# Designing a minibinder against a Turicimonas nitroreductase domain-containing protein

The target was a nitroreductase domain-containing protein from Turicimonas.

Target sequence, possibly one domain of the protein: MDSHQYKEILKNRLRSSFDILEPPKPLTNYSDLWAVHNRLNEKYFLSKKISLYSMNNDEYVSLKLVSNQLTAEFLEECQKAFSDYISSMRVAEGHMSSLFNLVLLTESGVEDKALNNLSKHKFHKDFCFTLKGWADLAVFVVDLKDQKVFSNPKGSNSTANFQIF

Starting binder sequence: SREELEEYIRNSFIDHVNHMKSEVADLKDPGKEEVVAKLDELLKQISEADNAADALDYFLESKKVVRDYGERLQ

Predicted complex (target, then binder):
Amino acid sequence: MDSHQYKEILKNRLRSSFDILEPPKPLTNYSDLWAVHNRLNEKYFLSKKISLYSMNNDEYVSLKLVSNQLTAEFLEECQKAFSDYISSMRVAEGHMSSLFNLVLLTESGVEDKALNNLSKHKFHKDFCFTLKGWADLAVFVVDLKDQKVFSNPKGSNSTANFQIF
Amino acid sequence: SREELEEYIRNSFIDHVNHMKSEVADLKDPGKEEVVAKLDELLKQISEADNAADALDYFLESKKVVRDYGERLQ
């Protein structure tokens, strides 16, 4: 399986629950597939009070196709782009949580230093002393050369979602 | 289903209040203990609410408790 086949399979799996959209402008260079899941639209039939609160738990999936070996430098660049974006986000009063899944896909293997850094990586942002919820960054590395999936600690229970098909 | 959506919303409120409680509990202010106790009472009320709309009332009260506490610390 090559990276374009992986992308199409993931895209098709995500369509059942996610909207495939353009990435935010700051993330354009770090995302080849951007998917968003927002449960806000499902709740309004419960009651008018609930629908007016504008409650949301958002989930994002971003896939980046890495043309060469995944280096520690590029991993850090991607992580920083996402943490900077998340830190600058404006969230609505009813925001409860956001989970960002950054998936880095390579056909050319992963530098050992990148895997070591990934295993220790953590990013968490509280909005307005948690009054407006929080955001977390899960990072996954899909290595098509060695047929393995790695993650940071936040992603450790979700690697099945990005297993090589 | 309606029941699954009600439970999802209730659990989202509970998770959010637990996060706020954790942030308050990490503060070194002695006044935090009264706030933590109030949040625990509200957590119980959210879990026991008849529906998500009633749980929302308790959830919004929990946000007010934390907001008022934060303003007192300023």

Nothing here rests on binding measurements; every structure and effect is a prediction.

## The start of helix 1 and the middle of helix 3

The first candidate carried L5V in the binder's helix 1. Relative to the parent sequence (the best design so far), its predicted interaction with the target was neither stronger nor weaker. Valine rested against target E42 and L46 as leucine had, suggesting that a smaller hydrophobic side chain sufficed. Binder R2 lost its hydrogen bond to the target L46 backbone at no evident cost.

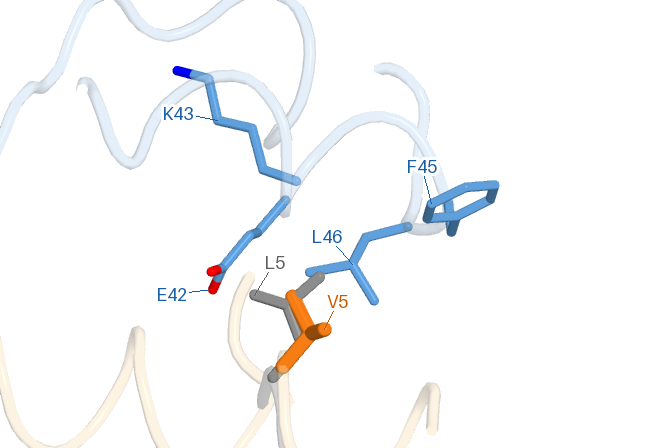
L5V beside target E42, K43, F45 and L46, with the old side chain gray, the new one orange and target residues blue. Here and below, any dashes link polar atoms that lie close in one sampled model; the text counts only contacts that most of the models share.

With L5Y, modeling suggested that the binder retained its affinity. The ring kept leucine's contacts and also reached target K43 and Y44, although binder R2 again lost its backbone hydrogen bond. Position 5 apparently had room for bulk without rewarding it, and neither change was kept.

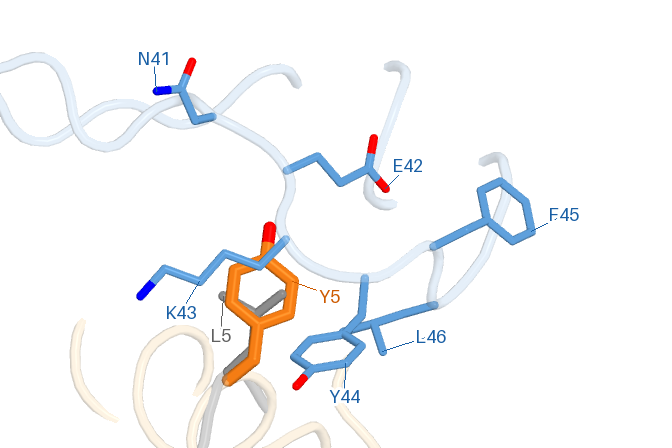
L5Y with target residues N41 through L46.

For the L60M candidate, in helix 3, predicted affinity held steady. Methionine lay against target Y53 just as leucine had, and either greasy side chain seemed adequate to cover that aromatic ring. The parent sequence kept L60.

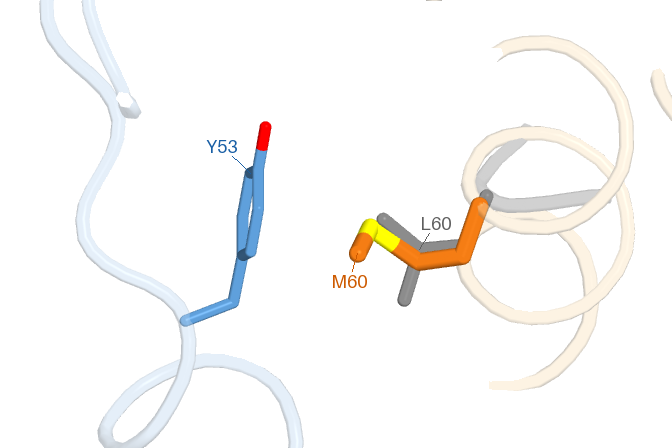
L60M next to target Y53.

R2A with Y8D, both in helix 1, left predicted binding flat against the parent sequence. R2 had contacted target L46 and hydrogen-bonded to its backbone, while Y8 had leaned on target R39 and hydrogen-bonded to target N57. Alanine only grazed L46, and aspartate only grazed R39. The contacts did not explain why such losses were tolerated, and the pair was not adopted.

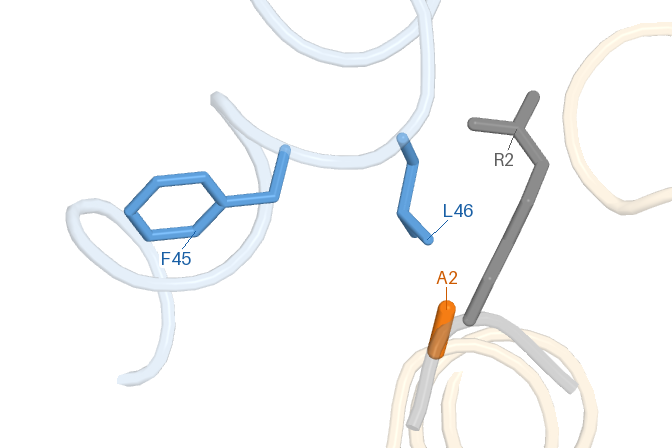
R2A near target F45 and L46.

Once S12L in helix 1 and R67W in helix 3 were in the sequence, expected affinity was lower. S12 had hydrogen-bonded to target N57 and touched M96; R67 had formed a salt bridge with target E93 and lain against L131. Leucine cannot make that hydrogen bond, nor tryptophan that salt bridge. However, this candidate could not be placed reliably on the target, so its new contacts were unknown and neither change could be singled out. Both were discarded.

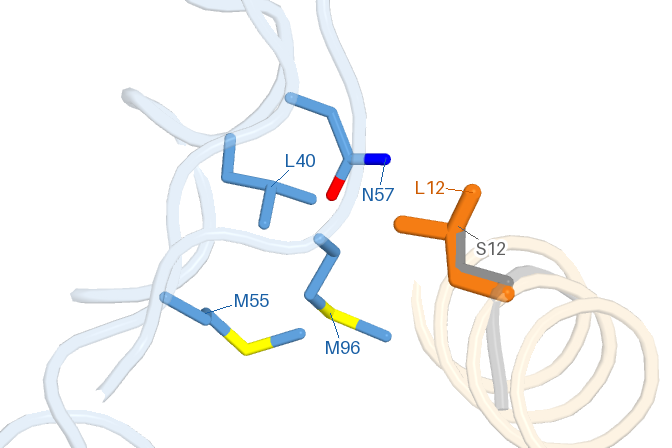
S12L with target L40, M55, N57 and M96.

## Helix 1 and the target segment from D126 to W134

The affinity of the E23V candidate probably rose above that of the parent sequence, according to the prediction. E23, toward the end of helix 1, had held its negative charge close to that of target D126. Valine carried no charge and settled against target T130. Relief of repulsion and the new nonpolar contact may both have helped, and this candidate became the parent sequence.

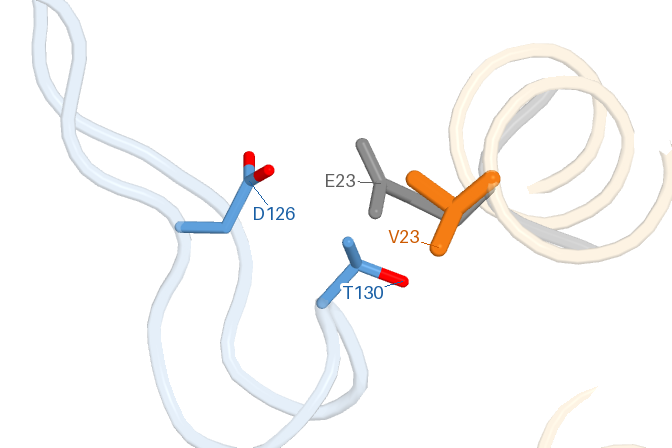
E23V beside target D126 and T130.

Relative to this new parent sequence, F13L in helix 1 made the modeled interaction neither stronger nor weaker. Phenylalanine had touched both target M55 and M96, whereas leucine reached only M55. Elsewhere, binder K63 gained a hydrogen bond to target Y53, which might have offset the loss. F13 stayed.

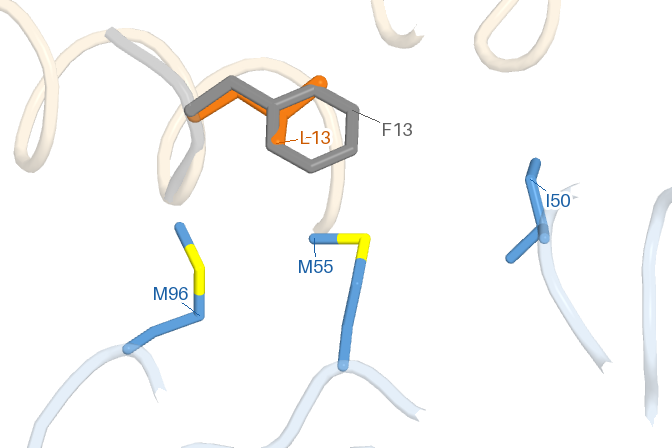
F13L among target I50, M55 and M96.

Modeling suggested that the binder gained affinity upon L27M, in the loop after helix 1, together with G70R in helix 3. Methionine preserved leucine's contact with target F129. Glycine had hardly reached that ring, but arginine's long side chain lay against it. Better coverage of F129 was a plausible reason, as was replacing a flexible glycine within a helix, though neither change was tested alone. Both entered the parent sequence.

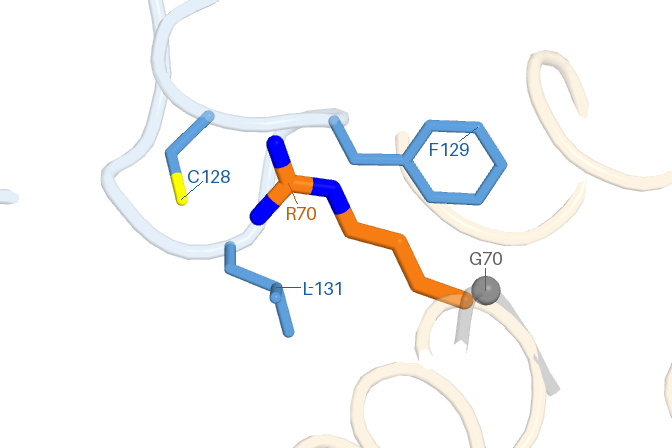
G70R with target C128, F129 and L131.

For the Y8F candidate, computed affinity declined. Phenylalanine still touched target R39, L40 and N57, but without a hydroxyl it could not hydrogen-bond to N57. Binder S12 also lost its own hydrogen bond to N57 and its contact with M96. This loosening may have mattered, but the earlier R2A and Y8D candidate had given up the tyrosine's hydrogen bond without penalty, so that bond alone was an incomplete explanation. Y8 was retained.

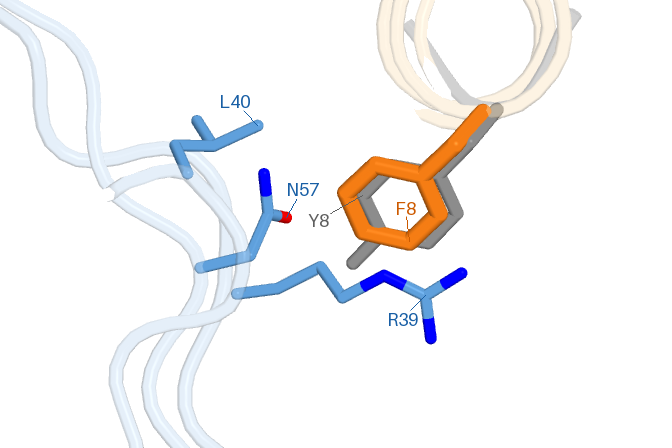
Y8F beside target R39, L40 and N57.

H19F, in the middle of helix 1, left predicted binding level with the parent sequence. Phenylalanine leaned on target W134 as histidine had and found no new partner. Exchanging one ring for a more hydrophobic one was apparently not enough, and the change was set aside.

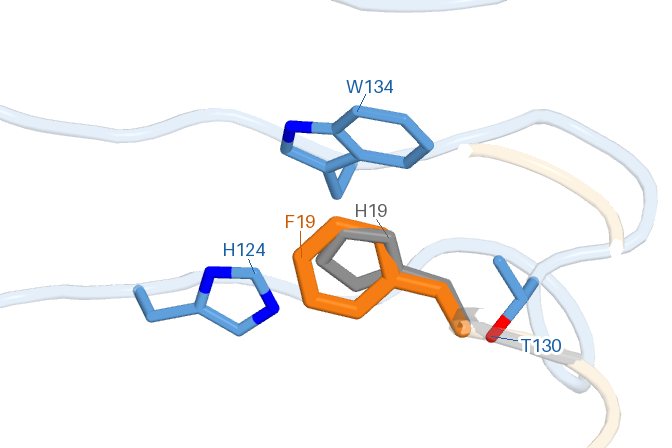
H19F near target H124, T130 and W134.

## Helix 3 and the first turns of helix 1

With E6L in helix 1 and L56A in helix 3, affinity was expected to be lower. E6 had rested on target L46, while leucine there found no lasting contact. L56 had covered target I50 and Y53; alanine reached neither and only brushed L46. Binder R2 and L5 lost contacts too, although I9 and F13 gained some. Removing hydrophobic bulk at position 56 could have been costly, but this candidate could not separate the two changes, and neither was kept.

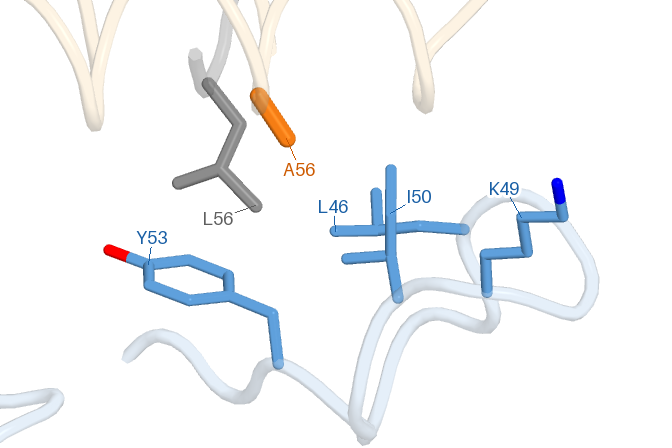
L56A with target L46, K49, I50 and Y53.

The modeled affinity of the V66N candidate probably sank below that of the parent sequence. V66, in helix 3, had sat against the hydrophobic target residues F129 and L131. Asparagine still touched L131 but traded packing on F129 for a hydrogen bond to its backbone. Binder M20 and V23 also lost contacts with this patch. A polar amide pays a price for leaving water, and neither its new bond nor one gained between binder H19 and target D126 seemed to repay it. V66 remained.

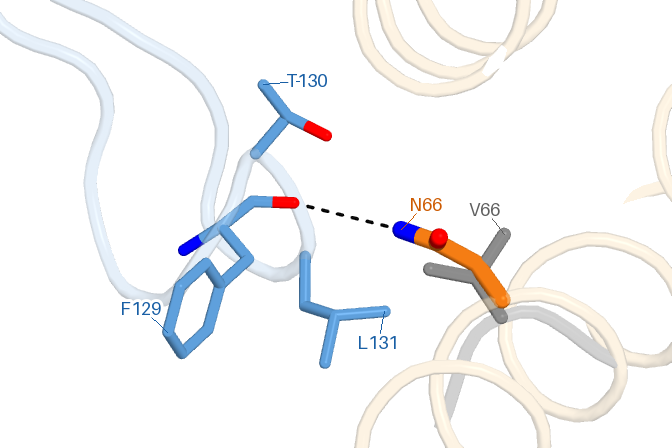
V66N against target F129, T130 and L131.

Relative to the parent sequence, Y8T made the predicted interaction weaker. Tyrosine had spanned target R39 and L40 and hydrogen-bonded to N57, whereas threonine held no consistent contact. Its hydroxyl presumably sat on too short a side chain to stand in. Together with Y8F, this favored keeping tyrosine, although the tolerance of Y8D, alongside R2A in an earlier parent sequence, remained unexplained.

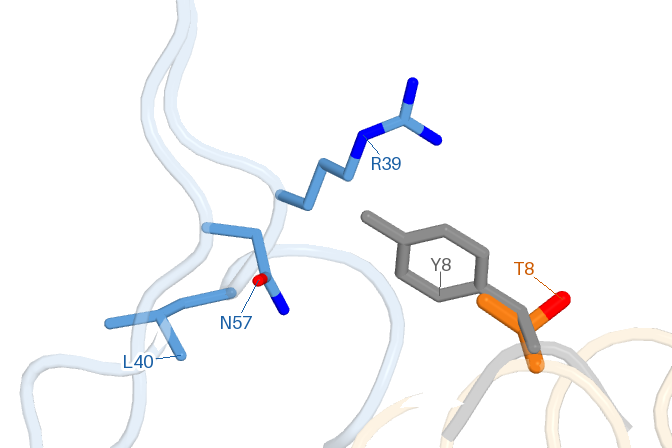
Y8T with target R39, L40 and N57.

Upon L5K, modeling suggested that the binder lost affinity. Lysine kept leucine's contact with target L46 and touched F45, but left E42 without forming a salt bridge to it. Binder Y8 and I9 both lost contact with target L40. Since valine and tyrosine had been tolerated, the likelier problem was a charge placed against hydrophobic residues, rather than size. The change was dropped.

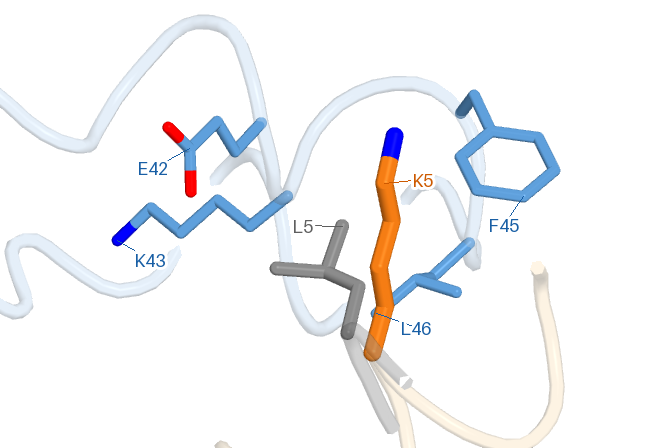
L5K beside target E42, K43, F45 and L46.

For the R70I candidate, predicted affinity held steady. Isoleucine lay on target F129 as arginine had, although binder V66 lost its contact with that ring. This suggested that position 70 did not need a positive charge and that nonpolar contact served equally well. The parent sequence kept R70.

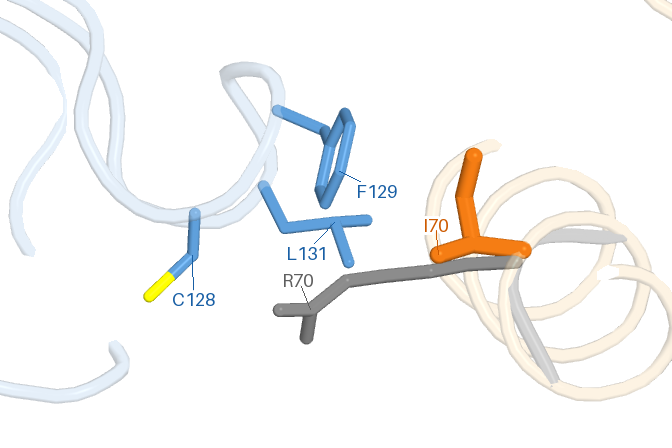
R70I near target C128, F129 and L131.

K63L, in helix 3, brought computed binding down against the parent sequence. Lysine had formed a salt bridge with target E93, hydrogen-bonded to the backbones of E93 and L131, and lain along L131. Leucine made only glancing contact with target Y53 and L131, and binder R67 lost its own salt bridge to E93. This site appeared to need a long side chain with a charged, hydrogen-donating tip, so K63 stayed.

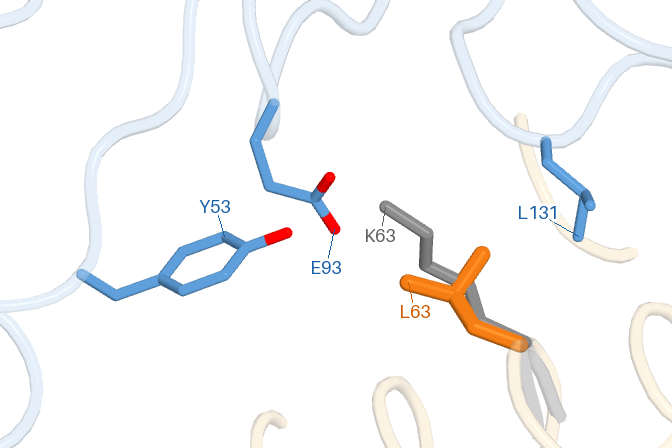
K63L with target Y53, E93 and L131.

## Helix 1 beside target W134 and L46

Once H16F was in the sequence, expected affinity was higher. Histidine had sat between target M96 and W134 and hydrogen-bonded to the T130 backbone. Phenylalanine gave up that bond, kept both neighbors and extended across target L131, K132 and G133. Binder H19 also gained a hydrogen bond to target D126. A larger, nonpolar ring seemed to fill this largely hydrophobic site better, and the candidate became the parent sequence.

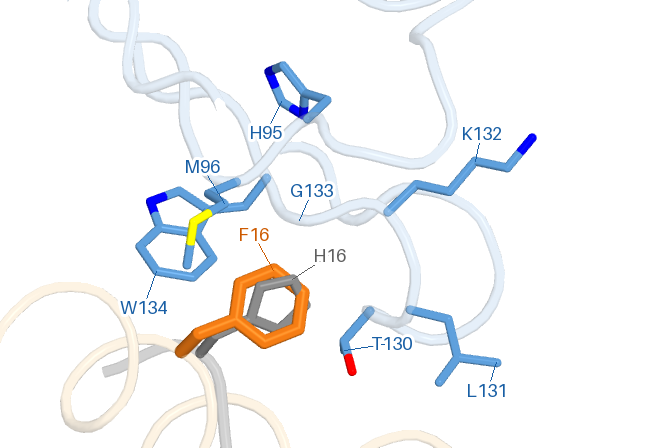
H16F among target H95, M96 and residues T130 through W134.

The H19Y candidate's predicted affinity probably rose above that of the parent sequence. With F16 in place, histidine had touched target D126, T130 and W134 and hydrogen-bonded to D126. Tyrosine preserved all of this and reached target H124, packing against it and hydrogen-bonding to it. Because phenylalanine had brought no gain, the hydroxyl was the likely advantage, though H19F had been tested before F16 was present. Y19 was carried forward.

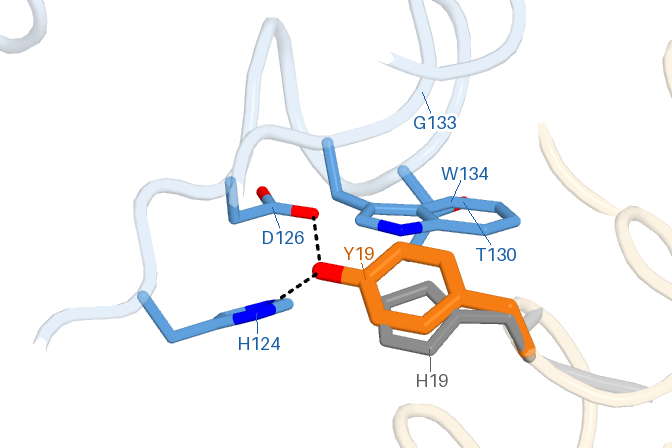
H19Y with target H124, D126, T130, G133 and W134.

Relative to the parent sequence, E6L on its own made the modeled interaction weaker. As before, leucine failed to hold the contact that glutamate had made with target L46. Binder R2 lost a hydrogen bond to the target F45 backbone, and binder Y8 lost its packing on R39 and L40, hinting that the start of helix 1 had shifted. The change was rejected. It also showed that the earlier decline with E6L and L56A could not be assigned to L56A alone.

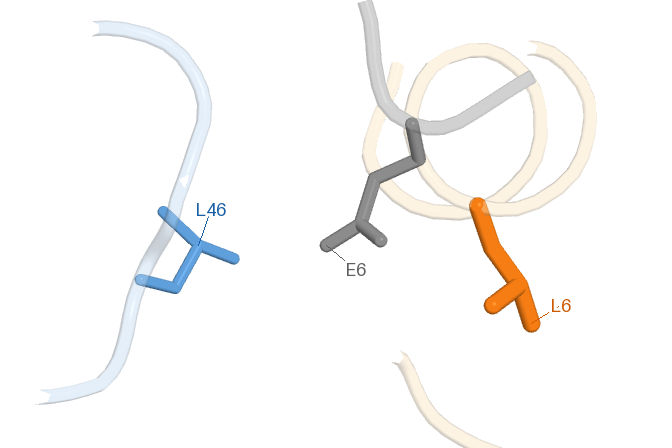
E6L beside target L46.

## The complex as a whole

The best design overall was the H19Y candidate, which combined H16F, H19Y, E23V, L27M and G70R. Its predicted binding was far better than that of the starting binder, and its interface was modeled with confidence.

Final binder sequence: SREELEEYIRNSFIDFVNYMKSVVADMKDPGKEEVVAKLDELLKQISEADNAADALDYFLESKKVVRDYRERLQ

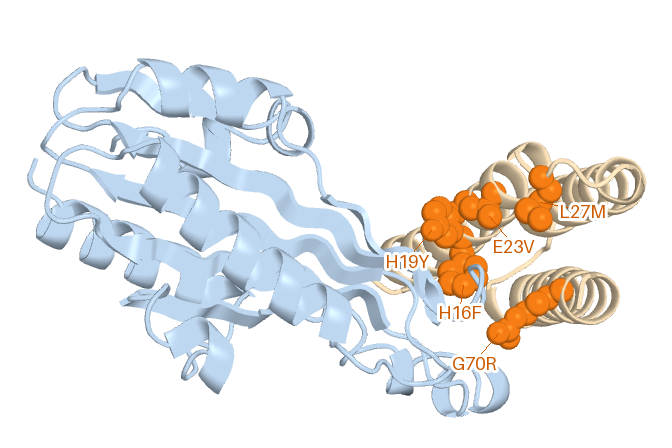
The whole final complex, with the target pale blue, the binder pale orange and side chains that differ from the start shown as orange spheres.

## What this target wants from a binder

The predictions favored close, mostly nonpolar coverage of the target segment from H124 to W134, where all the retained changes lay. They favored phenylalanine at binder position 16, against target M96 and L131 through G133, and tyrosine at 19, able to lie on W134 while hydrogen-bonding to H124 and D126. Position 23 did better with an uncharged valine on target T130. Around target F129, the preferred arrangement was valine at 66, methionine at 27 and a substantial side chain at 70, where arginine and isoleucine performed alike. The separate contributions of positions 27 and 70 were unresolved.

Elsewhere, the predictions favored keeping lysine at binder position 63 for target E93 and the L131 backbone, tyrosine at 8 for target R39, L40 and N57, and glutamate at 6 beside target L46. Binder S12, L56 and R67 were prudent to keep, though each was changed only as part of a pair. Positions 5, 13 and 60 accepted the other hydrophobic side chains tried, without gain.

The things to avoid, by these predictions, were a negative charge at position 23 near target D126, a positive charge at position 5, and a polar side chain at 66. Added hydrophobicity was no general remedy: it was favored at positions 16 and 23, but replacing E6 or K63 with leucine lost contacts and predicted affinity.